The surface our binder covers, on a CcdB family protein from Paracoccus, is a largely hydrophobic patch, with an exposed loop on one side and a helix bearing acidic residues on the other.

Here is the target: MAQFDVYRLPDGRHLVDLQTDLVTVEASRITAPMVRPTSPLALTRLTPPVRLNDQDWVVIVPQLAAIPARNLRQRVGSLSDHADEIFRAIDILTHGF

And here is the starting design, a helical minibinder of 63 residues: SKEIKEAEEMREEKIAAAKAKDEKELLELLKIFEKKFPDISPQFHGMAGMIVQNGIRKIREAS

The two are predicted to dock like this:
Amino acid sequence: MAQFDVYRLPDGRHLVDLQTDLVTVEASRITAPMVRPTSPLALTRLTPPVRLNDQDWVVIVPQLAAIPARNLRQRVGSLSDHADEIFRAIDILTHGF
Amino acid sequence: SKEIKEAEEMREEKIAAAKAKDEKELLELLKIFEKKFPDISPQFHGMAGMIVQNGIRKIREAS
């Protein structure tokens, strides 16, 4: 289980794990949901477009949620090659620029 | 010239030391936060961690 791992939930939602190794919280992971680019949620600087397994997605950074680590079971890929875009969205969310 | 190269190397060493000090201070602040608020919701711990991690990335990228 590593930062930027992507999980598919039983209900079909995709979550990217954004939890850094710098924190010692082991029971939960801070995550953001991913949606298809045709979603109306996909239209801001806070929603970086990403590519996962040859498909286009958008990470909805403002919808951060802590998920119990035991609920993140089906890993489907990683967004580690998109780290800079995701951190830029986090920076906008927290600091405005 | 050898003297110019040595001066540039000294400048780079001072910049790297300052960056290392700033990174250490951010990590210490995160550890203090975790110790003072151990029962706060896991979302706040995760968010604080991401903010510190992003700060470290910005320090490392600064010229």

Structures and binding effects alike are computed, not measured, and may be mistaken.

At the start, the binder's second helix lies against the target's loop around Leu22 and Val23. Its third helix reaches from target Ile30 and Leu64 across to Phe87, Asp91 and Thr94. Each candidate makes its changes to the running best binder.

We begin with K14M and F44A, where neither old residue steadily touches the target. The predicted effect on binding is highly favorable, and this becomes the running best. The new residues make no steady contact either, but binder Ile15 now meets target Phe97, and binder Met47 meets target Leu64. Perhaps the pair alters how the helices settle.

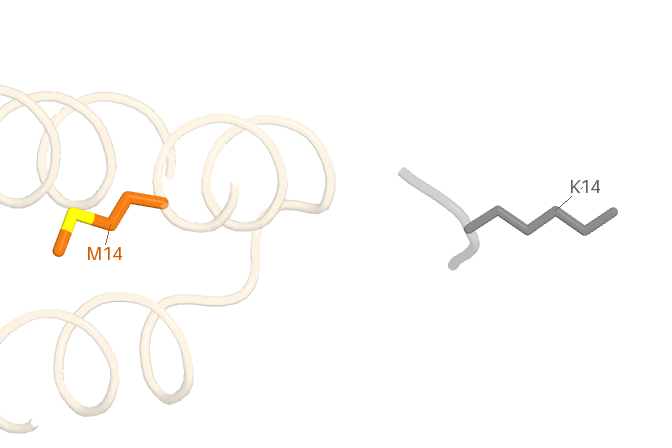
K14M, with the old side chain gray and the new one orange; target residues, blue in these close-ups, are too distant to appear here. In every panel, a dashed line is a polar contact in that particular model; a bond that most other predictions lack is treated as absent in the text.

Next come R11Y and E13L, in the first helix, again without steady target contacts. Under these changes, the modelled interface becomes stronger, and we carry both forward. Neither new side chain engages the target, though binder Met14 now rests on target Thr94 and some other contacts lapse. The benefit seems indirect.

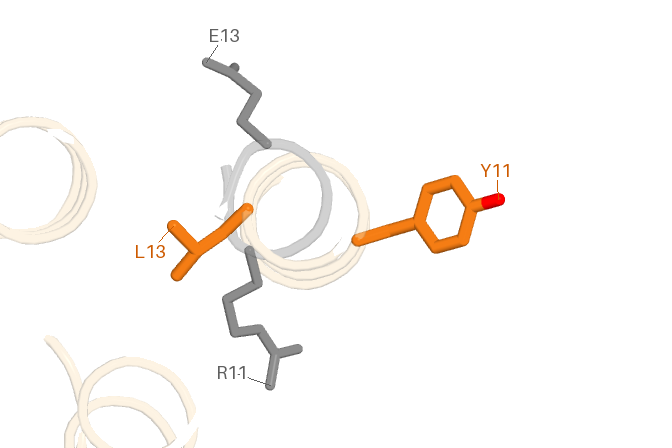
R11Y and E13L, with no target residue near enough to draw.

Now take G46L and N54H. Gly46 just grazes target Ile30 and Leu64 through Ala66, while Asn54 touches target Ile90 and hydrogen-bonds to Asp91 and Thr94. Introducing the pair is predicted to lower binding sharply. No reliable pose emerges. Leucine may not fit where glycine sits, or histidine may spoil the hydrogen bonds.

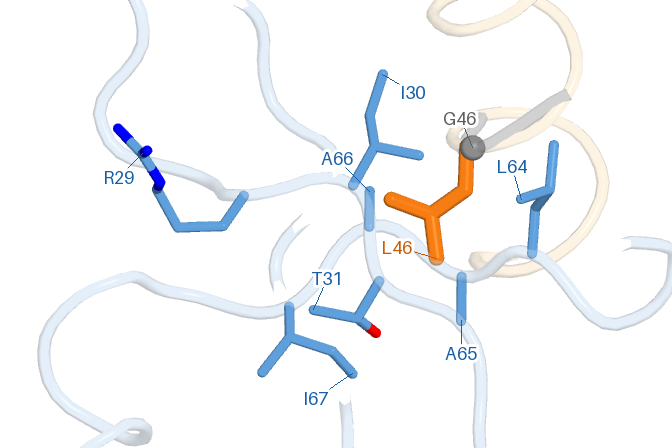
G46L beside target Ile30, Leu64, Ala65 and Ala66.

What about M14Q and I56A? Met14 leans on target Thr94, and Ile56 brushes target Leu22 and Val23. The prediction is highly unfavorable. The binder cannot be placed with confidence. Both changes remove hydrophobic surface, which might support either the fold or the interface.

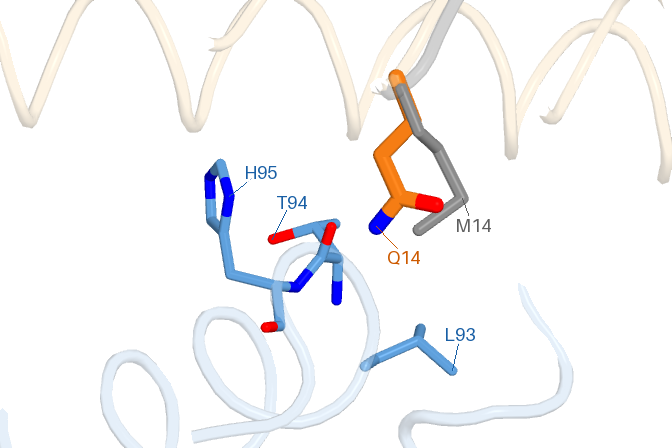
M14Q near target Leu93, Thr94 and His95.

The next candidate combines I51R and R57Q. Ile51 sits against target Thr94; Arg57 lies on target Phe87 and forms a salt bridge with Asp91. Under this pair, the computed interface becomes far weaker. With no dependable pose, we can only suspect the lost charge pairing, or a long, charged side chain in a snug site.

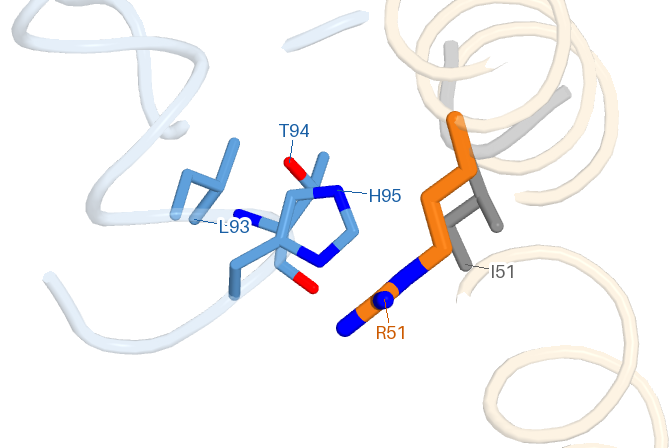
I51R near target Leu93, Thr94 and His95.

K58F, on its own, replaces the binder's other salt bridge partner for target Asp91. Introducing it is expected to lower binding greatly. The binder adopts a different pose, with Phe58 against target Arg13, Leu15, Pro33, Ala65 and Ile67. That suggests the lysine's charge helps hold the helix in position.

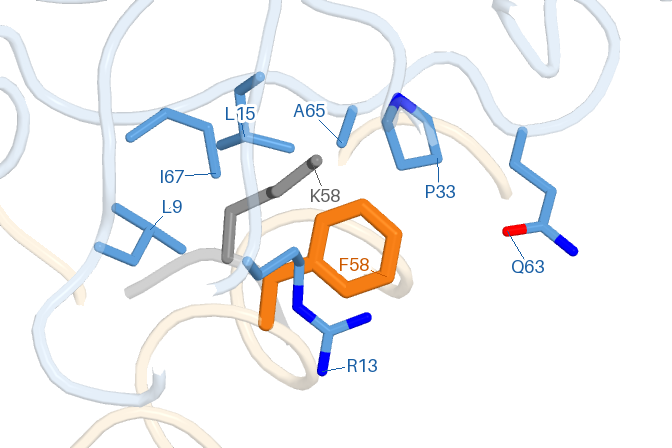
K58F among target Arg13, Leu15, Pro33, Ala65 and Ile67.

Consider H45K with G46F. His45 rests on target Ala66, and Gly46 skims the same stretch. For predicted binding, the pair is very unfavorable. No convincing pose is found. As with leucine at position 46, crowding is plausible, though the new lysine could also contribute.

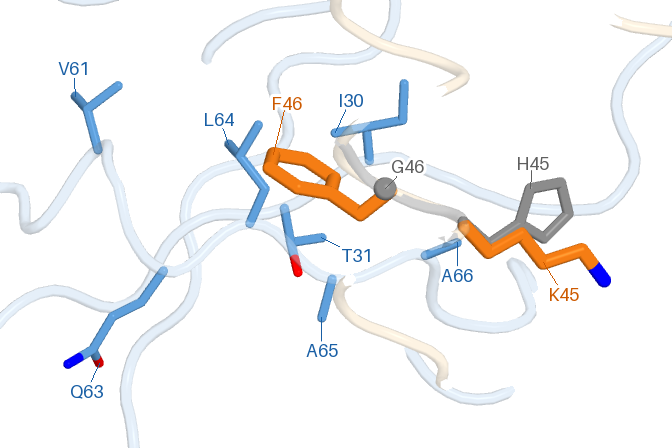
G46F and H45K beside target Ile30, Leu64, Ala65 and Ala66.

Back in the first helix, M10L changes a residue with no lasting target contact. Under M10L, the modelled interface becomes stronger, and this is our new running best. The pose shifts, binder Met14 leaves target Thr94, and Leu10 gains no steady partner. The contacts don't explain the gain.

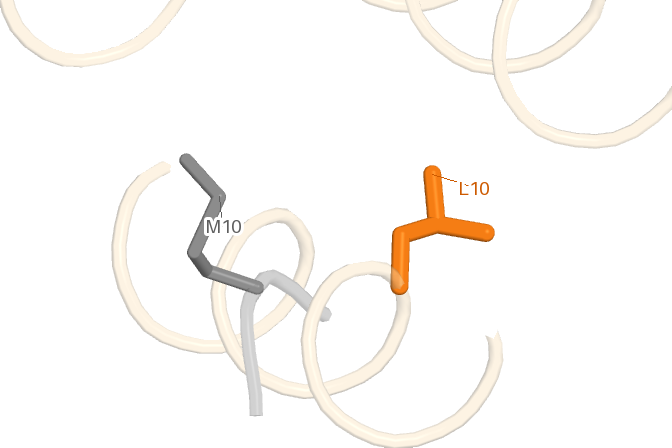
M10L, with no target residue near enough to draw.

E34Q and E61A remove two negative charges, neither now in steady contact with the target. Introducing them lowers predicted binding substantially. Gln34 hydrogen-bonds to target Thr24, but the pose shifts: binder Pro42 and His45 lose target Ala66, and binder Met47 loses target Leu93. The new bonds apparently fail to repay those losses.

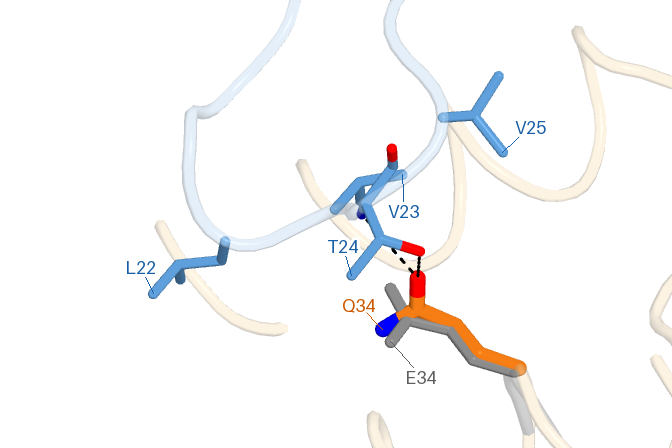
E34Q beside target Leu22, Val23, Thr24 and Val25.

Then we have I15L and R57L. Ile15 only brushes target Thr94, whereas Arg57 holds target Phe87 and Asp91. The computed effect is strongly unfavorable. The pose is left uncertain. Leucine cannot form arginine's salt bridge, a likely cost, although I15L is not tested separately.

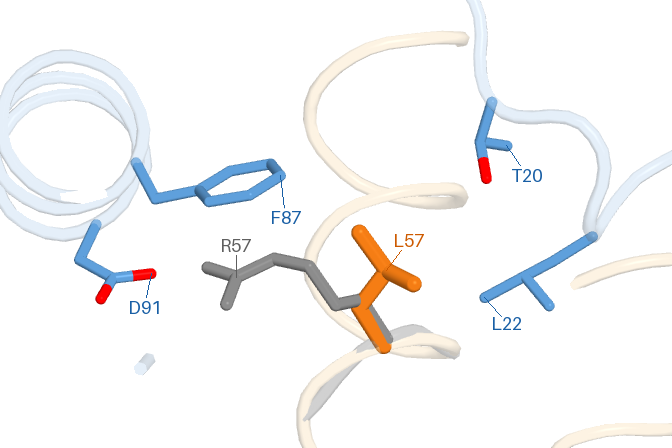
R57L near target Thr20, Leu22, Phe87 and Asp91.

Let's turn to Q53Y. Gln53 hydrogen-bonds to target Gln19 and the backbone of Leu18 and Thr20, and also touches target Ile30. Under Q53Y, the interface is predicted to become weaker. Tyrosine lies against target Gln19, Thr20, Val23, Val25 and Ile30, but those hydrogen bonds vanish. Broader packing seems a poor trade for an amide that can both donate and accept them.

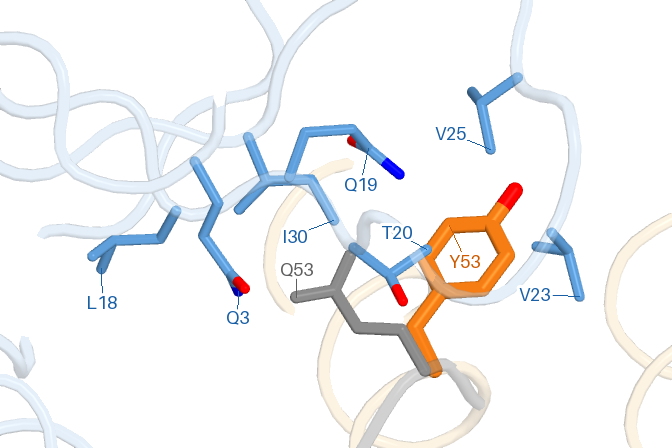
Q53Y among target Leu18, Gln19, Thr20, Val23, Val25 and Ile30.

I51T and N54I both face the target's helix, where Ile51 touches target Thr94, and Asn54 meets target Ile90 and hydrogen-bonds to Asp91. Introducing them is expected to lower binding. Thr51's backbone bonds to target His95, and Ile54 nestles among target Phe87, Ile90, Asp91 and His95. But the asparagine's hydrogen bond goes, and binder Gln53 loses its bonds to target Leu18 and Gln19, which may explain the decline.

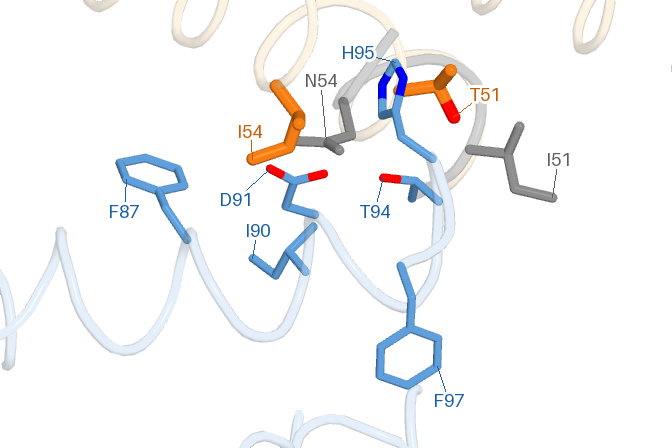
N54I and I51T against target Phe87, Ile90, Asp91, Thr94 and His95.

Next are P42M and M50W. Pro42 makes a backbone-to-backbone hydrogen bond with target Ala66, and Met50 sits among target Leu18, Ile30, Leu64 and Ile90. The prediction for binding is highly unfavorable. We get no trustworthy pose. Tryptophan may be too bulky for a hollow that suits flexible methionine, but losing proline could be enough.

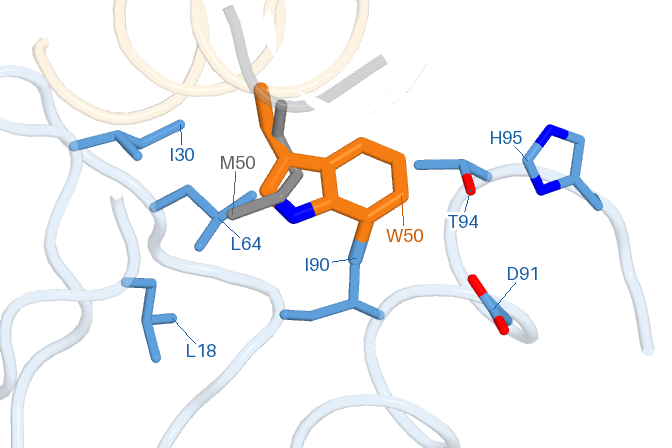
M50W among target Leu18, Ile30, Leu64 and Ile90.

P42R and K58L replace that same proline, bonded to target Ala66, and the lysine paired with target Asp91. Under these changes, the computed interface becomes much weaker. Arg42 touches target Ser28 instead, and Leu58 contacts target Asp91, His95 and Phe97. Packing probably cannot make up for the backbone bond and the salt bridge.

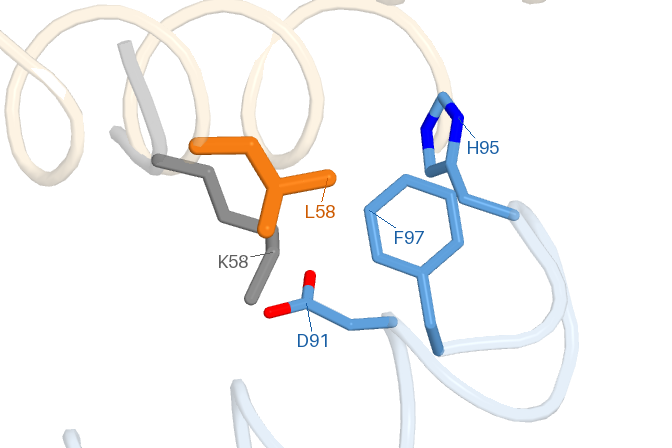
K58L beside target Asp91, His95 and Phe97.

How about A18F and I56V? Ala18 has no steady partner on the target, and Ile56 rests on target Leu22. Introducing both leaves predicted binding about the same, so the running best stands. Phe18 reaches target His95 and Phe97, while Val56 switches to target Val23. These contacts may matter little, or the two effects may cancel.

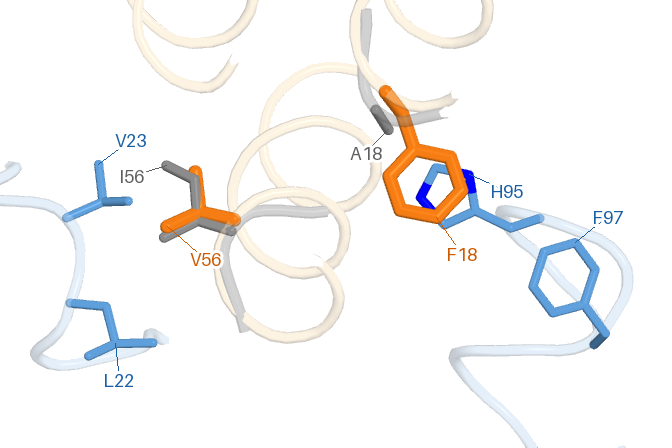
I56V and A18F with target Leu22, Val23, His95 and Phe97.

Q53T returns us to the glutamine that hydrogen-bonds to target Leu18, Gln19 and Thr20. Its modelled effect is very unfavorable. Threonine touches target Thr20 and Val23 but makes none of those bonds. Being polar is apparently insufficient without glutamine's reach and geometry.

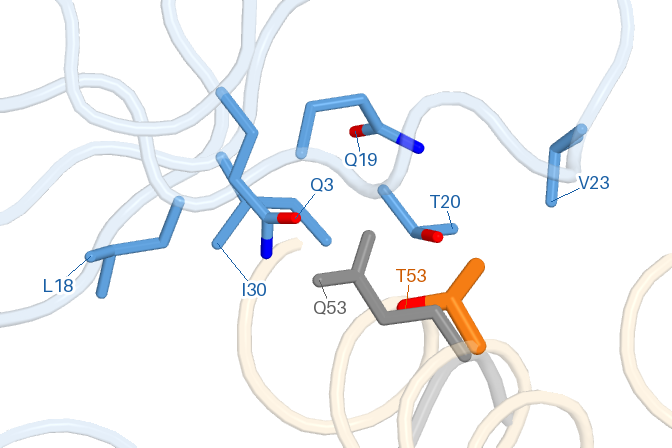
Q53T among target Leu18, Gln19, Thr20 and Val23.

Now pair G55I with R57L. Gly55 has no regular target contact, and Arg57 engages target Phe87 and Asp91. Under this pair, the interface is expected to become far weaker. No pose is reliable. The missing arginine is again a suspect, though isoleucine might also crowd the binder's own helices.

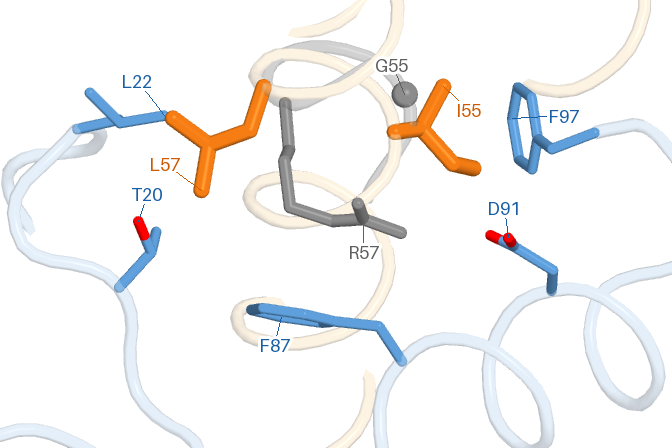
R57L and G55I with target Leu22, Phe87, Asp91 and Phe97.

H45E and M47H change the residues resting on target Ala66 and Leu93, respectively. Introducing them is predicted to lower binding steeply. The binder has no clear placement. Putting a charge and a polar ring against nonpolar partners may be costly, but we can't separate the two.

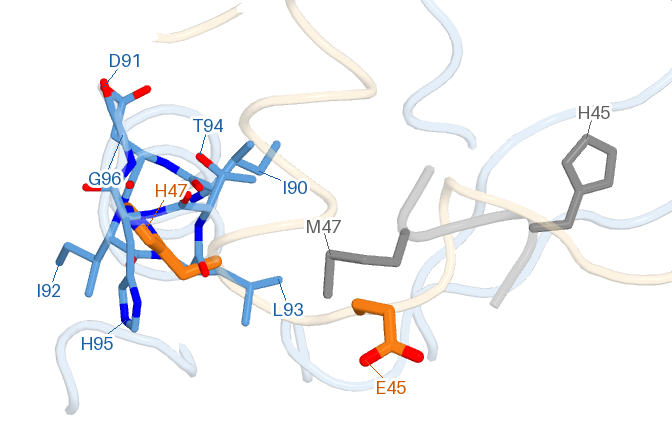
M47H and H45E, with target residues Ile90 through Gly96.

P42L changes only the proline whose backbone bonds to target Ala66. The computed effect is strongly unfavorable. The pose again becomes uncertain. Leucine has the same backbone carbonyl to offer, so proline's rigid ring may be what positions it, a reading that also fits the methionine and arginine candidates.

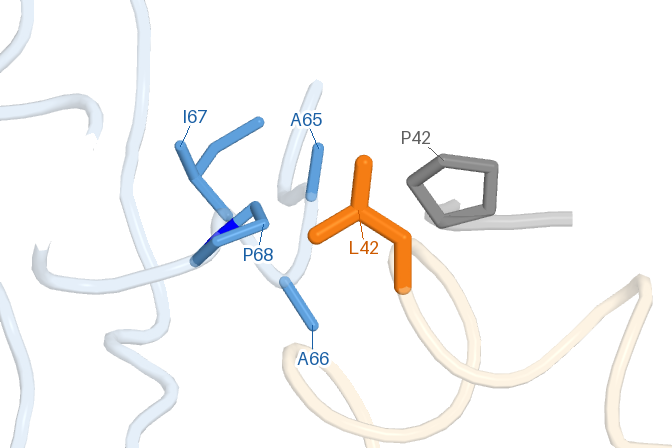
P42L beside target Ala65, Ala66, Ile67 and Pro68.

So the overall best is the candidate that adds M10L to K14M, F44A, R11Y and E13L. It is predicted to bind far better than the start, with a confidently modelled interface.

Here is its sequence: SKEIKEAEELYELMIAAAKAKDEKELLELLKIFEKKFPDISPQAHGMAGMIVQNGIRKIREAS

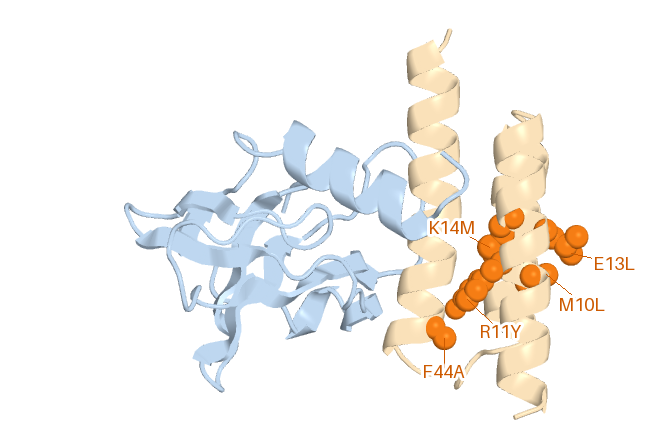
The whole final complex, with the target pale blue, the binder pale orange, and the side chains changed from the start as orange spheres.

What, then, does this target want? The predictions favor an interface carried by the binder's third helix, with gains coming from positions that end up without steady target contact: more hydrophobic residues at 10, 11, 13 and 14, and alanine at 44. At the interface itself, single changes give the clearest evidence, favoring proline at 42 for the backbone bond to target Ala66, glutamine at 53 for hydrogen bonds to target Leu18 through Thr20, and positively charged lysine at 58 for target Asp91.

Paired changes argue more tentatively for tiny glycine at 46, histidine at 45, and hydrophobic side chains of moderate size at 47, 50 and 51. They also favor asparagine at 54 and arginine at 57, both engaging target Asp91. What the predictions discourage is adding bulk where this helix lies close to the target, and trading its hydrogen bonds or salt bridges for extra packing.